Client: Which surface of the target does the binder cover?

Consultant: A helical face of rubrerythrin from Geothermobacter hydrogeniphilus, with nonpolar side chains bordered by mostly acidic ones. Every structure and binding outcome here is computed, not measured.

Client: The target sequence is: MKTLTSEDIILQMVQMELQAMHFYQHAAGCLQDEDARFHFELLADEELEHARSFHALLPSPEAVSFEEMEQAPPQPCDEVDCAALAGFNQLQALEMALRLERKVEQDLRRRCETINDAQARAVLEKNIYSTEGHALLIAEDLERLRSSGTGS

The starting 90-residue minibinder is: MTRRERLEKDIRLLKRKLRTLDSAAEKGDARLAEAARGFALRQLDPGSEVARELDEPAPAERGVPFDPERNARIRRLVLEGIAELERQAA

Modelled complex:
Amino acid sequence: MKTLTSEDIILQMVQMELQAMHFYQHAAGCLQDEDARFHFELLADEELEHARSFHALLPSPEAVSFEEMEQAPPQPCDEVDCAALAGFNQLQALEMALRLERKVEQDLRRRCETINDAQARAVLEKNIYSTEGHALLIAEDLERLRSSGTGS
Amino acid sequence: MTRRERLEKDIRLLKRKLRTLDSAAEKGDARLAEAARGFALRQLDPGSEVARELDEPAPAERGVPFDPERNARIRRLVLEGIAELERQAA
């Protein structure tokens, strides 16, 4: 058996989910539609729980403070740039959210292909399932708001 | 936020899930229905009978077909949850 899940890989997954959480917290401000905004607030909470579930996979979770990771300033990446959100309308925010969720799903599936530890695989599969649900919810809001002509 | 304001927000989000469940039925989208169930569960009191009955996930398998009877049951439970929260807000 190759190394189960290296500490670095686990920490990368924690960071990816925390970046998604920060994105949803900031992007909610771009949404005029109240239901879509509440969905982003719920998704921020979901991403925090995803991050917590990955953190629990660390060999010594108590040695790496989850609270400190959660409170660290978000790092920009290709898919998430909170500074760019300042000029976004709500359709743009929903479109970025959908791209983010699809990228996260793709990354998690790639990692799941190479990880053999049964516990780690179960956490990954649960998070992939949840991420698929996120994309469906966002796509529904996006379709609704495009159809109503209220996307501005 | 006051307790009443929090209840009203929860009721609004649950009512949105009724619309999501209707959309899932129109599209035959089992995954959308399960997403709606999971989000609705988060808005309910964890110890309530409605939450306990709603906390029954479908299998996560790709290709699981839409089940209109399950969707209708989820919808009824969400309606019961709304009614309970409305009584608390009265």
């Amino acid at each position: 058996m190759k190394t189960l899940t290296s500490e670095d890989i686990i920490l990368q997954m924690v960071q990816m989910e925390l970046q998604a959480m920060h994105f949803y917290q900031h992007a909610a401000g771009c949404l005029q539609d109240e239901d879509a905004r509440f969905h982003f607030e719920l998704l921020a909470d979901e991403e925090l729980e995803h991050a917590r579930s990955f953190h629990a996979l660390l060999p010594s979770p108590e040695a790496v403070s989850f609270e400190e990771m959660e409170q660290a300033p978000p790092q920009p990446c290709d898919e998430v740039d909170c500074a760019a959100l300042a000029g976004f309308n709500q359709l743009q925010a929903l479109e970025m959210a959908l791209r983010l969720e699809r990228k996260v799903e793709q990354d998690l599936r790639r990692r799941c292909e190479t990880i053999n530890d049964a516990q780690a695989r179960a956490v990954l599969e649960k998070n992939i399932y949840s991420t698929e649900g996120h994309a469906l919810l966002i796509a529904e809001d996006l379709e609704r708001l495009r159809s109503s002509g209220t996307g501005s | 936020m006051t307790r009443r304001e929090r209840l009203e927000k929860d009721i609004r989000l649950l009512k949105r899930k009724l619309r999501t469940l209707d959309s899932a039925a129109e599209k035959g989208d089992a995954r959308l229905a399960e997403a709606a169930r999971g989000f609705a569960l988060r808005q309910l009191d964890p110890g309530s009978e409605v939450a306990r009955e709603l906390d029954e996930p479908a299998p996560a398998e790709r290709g699981v077909p839409f089940d209109p009877e399950r969707n209708a049951r989820i919808r009824r439970l969400v309606l019961e949850g709304i009614a309970e929260l409305e009584r608390q807000a009265a």

Binder T20, in helix 1, hydrogen-bonds to target E140. Would T20F make the complex more or less stable?

Consultant: Far less stable, by prediction, with no reliable binding arrangement. Phenylalanine probably puts too much bulk beside the carboxylate while offering no hydrogen bond.

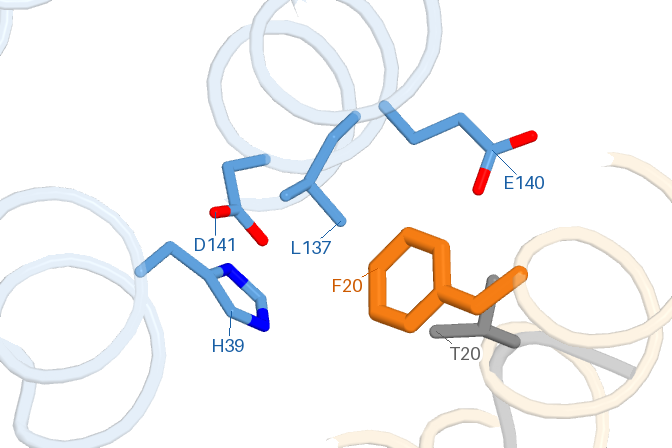
T20F near target H39, L137, E140 and D141, with the old side chain gray, the new orange and the target blue. The close-ups each come from a single predicted structure, whose polar contacts are dashed; only those that persist from model to model count as bonds in the text.

Client: Binder F39, in helix 2, rests against target L42, L43, E46 and L137. Is F39R tolerated?

Consultant: No, predicted affinity falls sharply and the docking becomes uncertain. A long, charged side chain likely sits badly among those leucines.

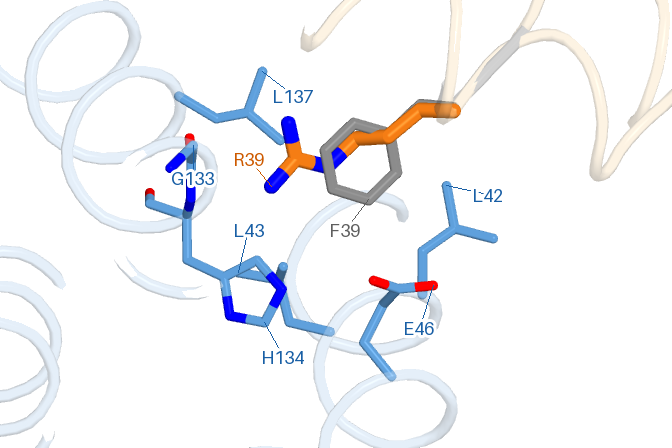
F39R near target L42, L43, E46 and L137.

Client: In helix 1, R19 forms a salt bridge with target D35, and S23 grazes E140. Does R19K with S23L make the binder stick better?

Consultant: No, modelled binding is much worse, with no dependable placement. Lysine's shorter reach or leucine beside an acid could be responsible.

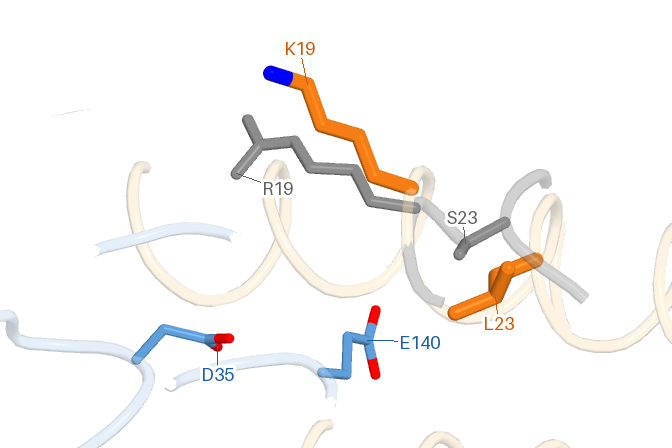
R19K and S23L near target D35 and E140.

Client: Binder K17 hydrogen-bonds to target H39, while R31 lies against Y129 and L136 and pairs with E132. My budget covers only improvements; does K17D with R31I qualify?

Consultant: It doesn't; expected binding plunges and no convincing complex emerges. Both mutations remove positive charge facing an acidic surface, so either could be at fault.

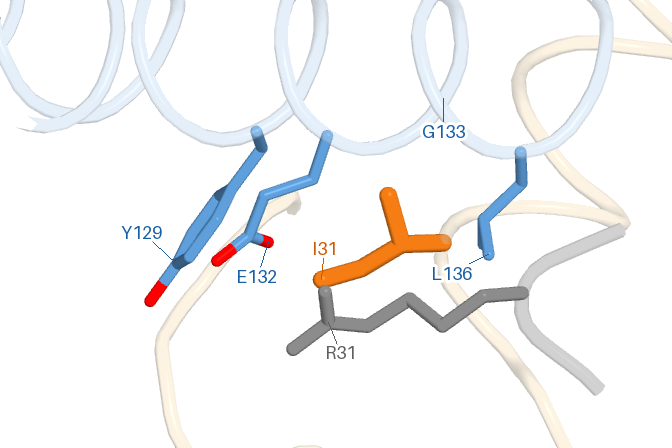
R31I near target Y129, E132, G133 and L136.

Client: Would changing only that arginine, with R31F, stabilize the complex?

Consultant: The computed complex is far less stable, its geometry unresolved. A ring apparently cannot replace arginine's combination of a nonpolar stem and a charged tip.

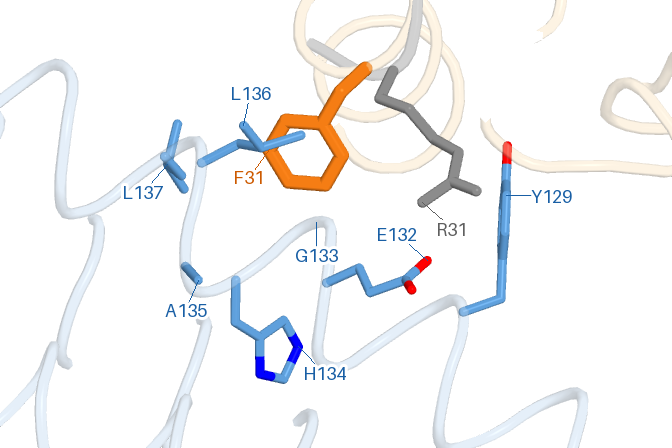
R31F near target Y129, E132 and L136.

Client: Binder Q43, in helix 2, only brushes target L42. Is Q43L tolerated?

Consultant: Yes, and predicted affinity improves greatly, so this becomes the parent, the design that later mutations build on. Leucine settles against target L42. That nonpolar contact seems to outweigh losses in helix 1, including the K9 salt bridge to target E41 and the K17 hydrogen bond to H39.

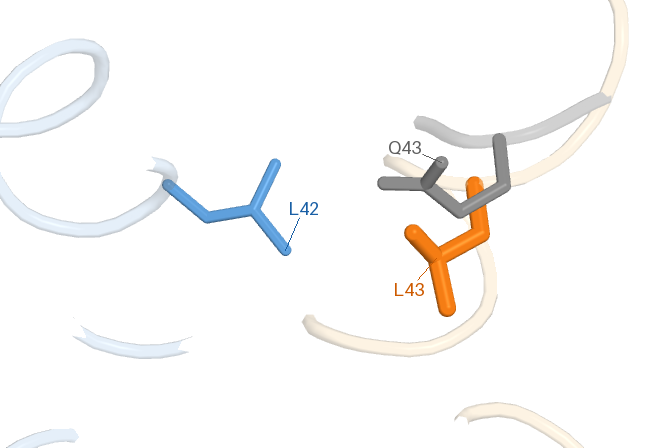
Q43L near target L42.

Client: Binder R16, in helix 1, pairs with target D35 and lies against the like-charged R144. Does R16K improve binding?

Consultant: No, it is predicted to be much worse. Lysine still touches D35 and stays near R144, but the salt bridge goes. The binder shifts, and T20 loses its hydrogen bond to target E140. Positive charge alone seems insufficient here.

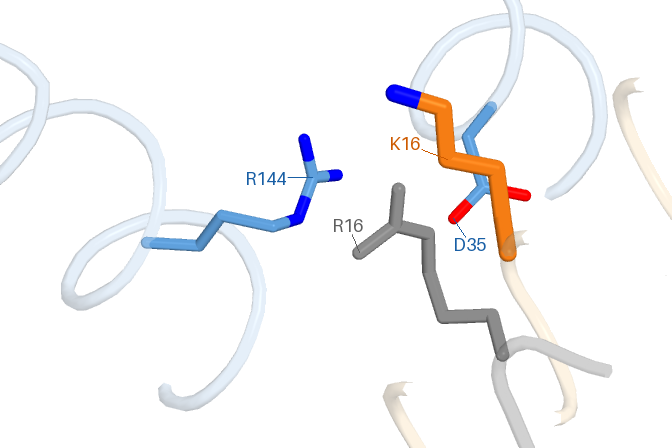
R16K near target D35 and R144.

Client: Does R16F, at that same position, earn a place in the budget?

Consultant: It doesn't; computed binding drops steeply. The binder docks differently, with F16 against target L43 and L137. Perhaps the ring draws it toward those leucines at the expense of the original fit.

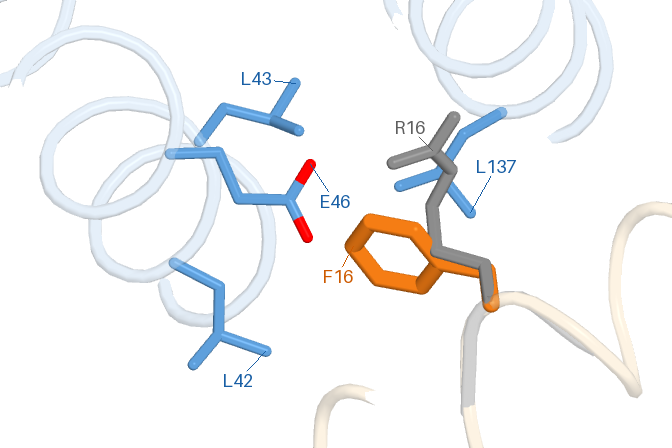
R16F near target L42, L43, E46 and L137.

Client: In the parent, F39 contacts target H39, L42 and L137. How would F39M affect stability?

Consultant: The modelled complex is more stable, and this is the new parent. Methionine keeps those contacts and adds target F38, possibly because a flexible chain fits better than a ring. Binder K17 gains bonds to D35 and H39, while R12 and R16 lose their D35 salt bridges.

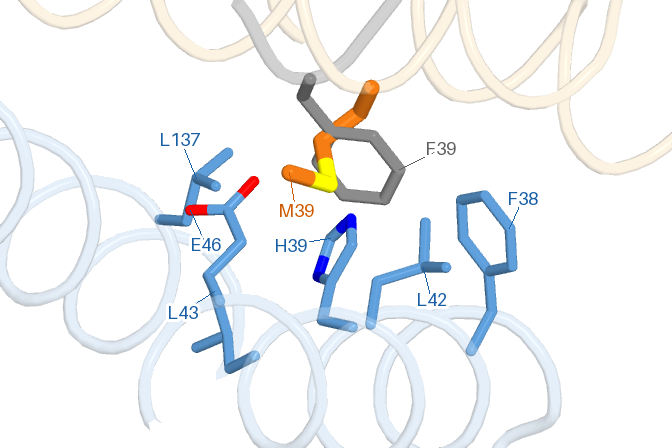
F39M near target F38, H39, L42 and L137.

Client: Binder L43 now leans on target F38. Does affinity survive L43R?

Consultant: No, the predicted loss is large. Arginine still reaches F38, but binder L13 loses contact with E34 and D35, and the D35 salt bridge passes from K17 to R16. Charge probably suits this nonpolar spot poorly.

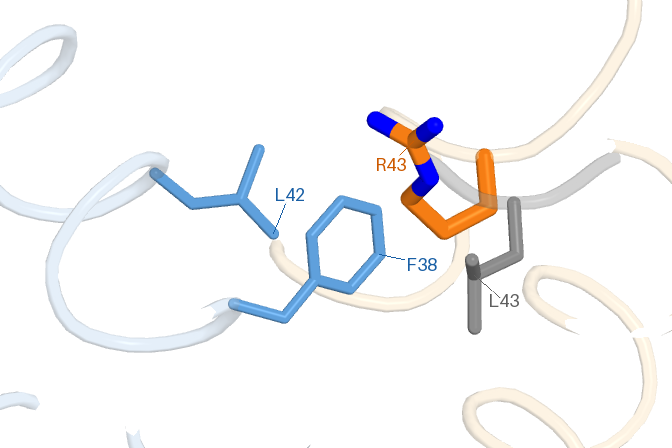
L43R near target F38 and L42.

Client: Binder R16 still touches target D35 and R144, without a salt bridge. Does R16F help this parent stick?

Consultant: No, expected binding is far worse. The binder shifts, F16 merely skims target H39, and binder M39 loses F38. The ring seems to find no good seat.

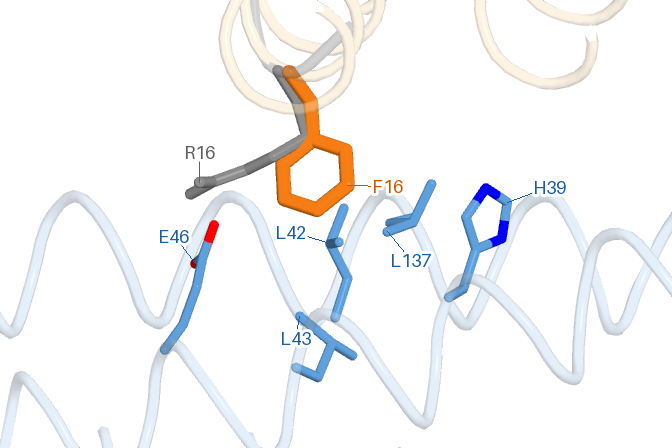
R16F near target H39, L42, L43, E46 and L137.

Client: Binder L32, in helix 2, sits against target L136 and E140. Does L32Y qualify as an improvement?

Consultant: It doesn't; predicted binding falls heavily, leaving no trustworthy arrangement. Tyrosine may be too large for the space.

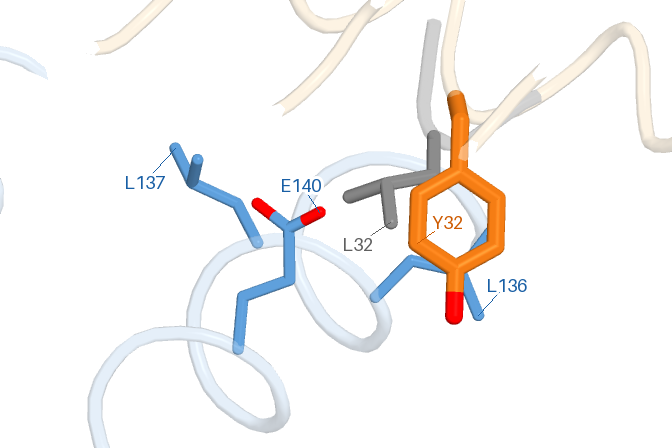
L32Y near target L136, L137 and E140.

Client: Binder A35, in helix 2, touches target G133 and L137, and R16 touches D35 and R144. Would R16F with A35I be more or less stable?

Consultant: More stable in the prediction, and both mutations enter the parent. Isoleucine adds target L136, plausibly filling the room that glycine leaves. F16 now lies against D35 and R144, while binder R19 gains contact with R144 and R62 with Y129. Since R16F alone hurts the same parent, I35 may hold the binder where the ring fits. A35I is untested alone.

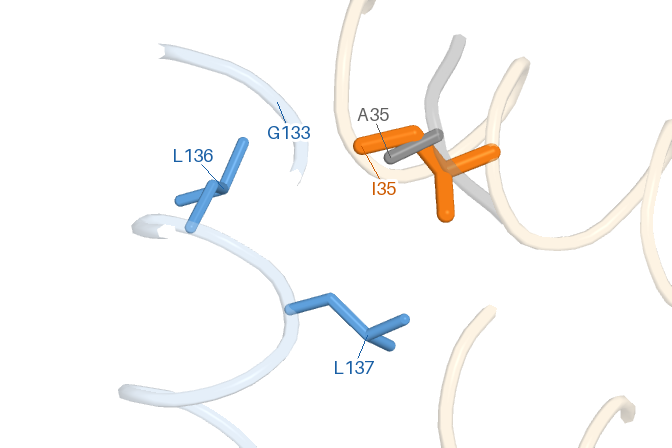
A35I near target G133, L136 and L137.

Client: Binder L13 contacts target E34, D35 and F38, and M39 contacts F38, H39, L42 and L137. Is L13H with M39N tolerated?

Consultant: Yes, with predicted affinity about unchanged, so the parent stays. Histidine keeps E34 and F38, while asparagine only grazes H39, L42 and L137. Binder F16 trades R144 for E34, and R19 gains a salt bridge to D35, which may offset the thinner packing.

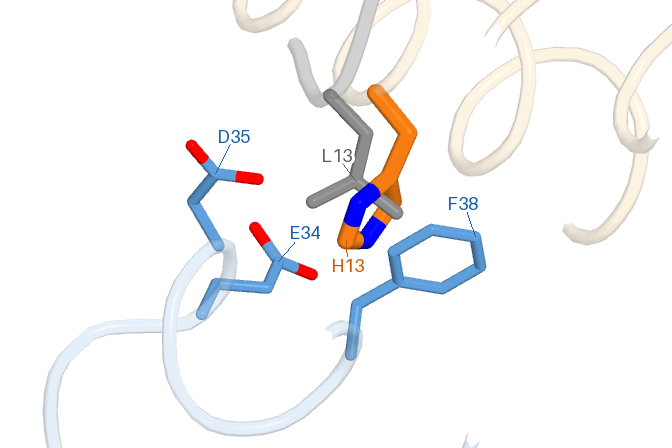
L13H near target E34, D35 and F38.

Client: Binder R42, in helix 2, rests on target L42. Does R42K tighten binding?

Consultant: No, computed binding stays roughly level and the parent is kept. Lysine makes the same contact, which either side chain's nonpolar stem can presumably supply.

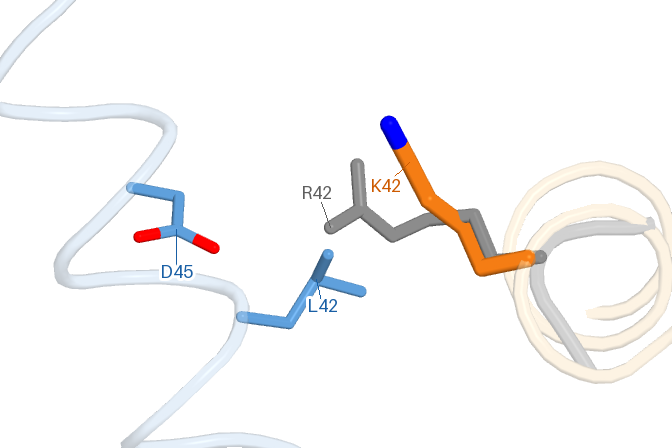
R42K near target L42 and D45.

Client: Binder K17 pairs with target D35, lies against F38 and hydrogen-bonds to H39. Is K17R worth funding?

Consultant: No; modelled binding goes down. Arginine keeps F38 and H39 but loses the D35 salt bridge, perhaps because its broader tip cannot satisfy all of them together.

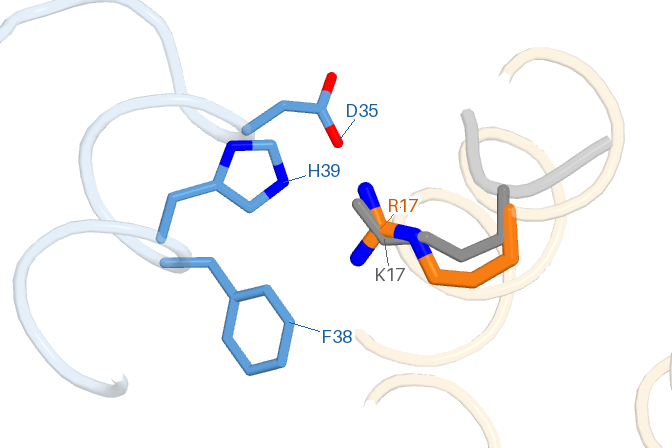
K17R near target D35, F38 and H39.

Client: Binder L43 still contacts target F38. Would L43D raise or lower stability?

Consultant: Predicted stability is far lower, with no credible docking. Aspartate likely sacrifices nonpolar contact while bringing negative charge toward an acidic target.

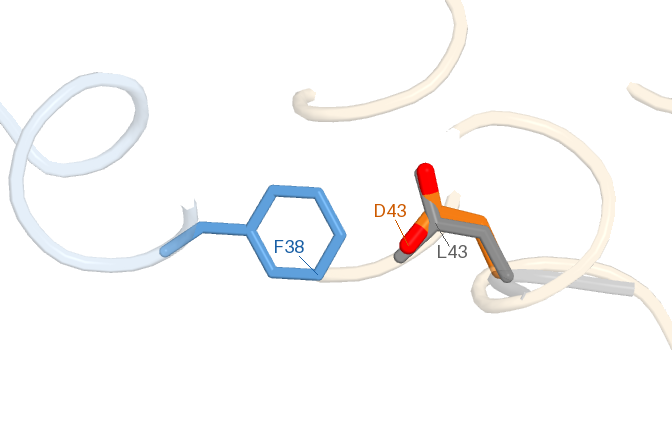
L43D near target F38.

Client: Which design is best overall?

Consultant: The one carrying Q43L, F39M, R16F and A35I. It is predicted to bind far better than the start, with a confidently modelled interface.

Its sequence is: MTRRERLEKDIRLLKFKLRTLDSAAEKGDARLAEIARGMALRLLDPGSEVARELDEPAPAERGVPFDPERNARIRRLVLEGIAELERQAA

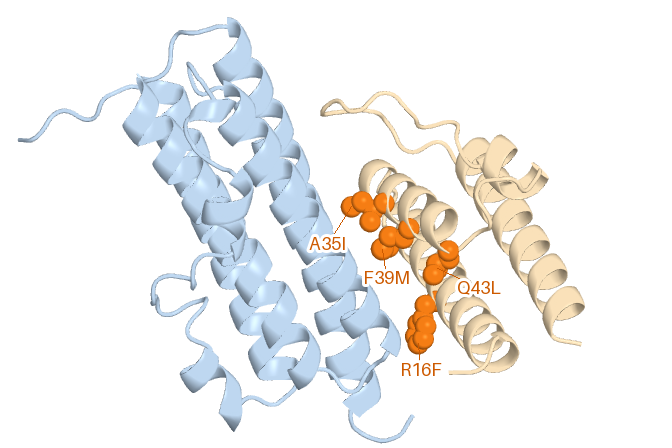
The final complex, with the target pale blue, the binder pale orange and the changed side chains as orange spheres.

Client: What does this target want from a binder?

Consultant: The predictions favor nonpolar side chains on helix 2 covering target F38, L42, G133, L136 and L137: leucine at binder positions 32 and 43, isoleucine at 35 and methionine at 39. Asparagine at 39 is tolerated, at least alongside H13, and position 42 accepts lysine or arginine. F16 is favored only in the company of I35.

Around that core, they favor keeping binder K17 for target D35 and H39, R31 for Y129 and L136, and a small polar residue at 20. In the best design, binder R12 also pairs with target E34, K27 with E140 and E143, and R62 with E132. They disfavor either charge at binder position 43, arginine at 39 or 17, lysine at 16, and the aromatic rings tried at 20, 31 and 32.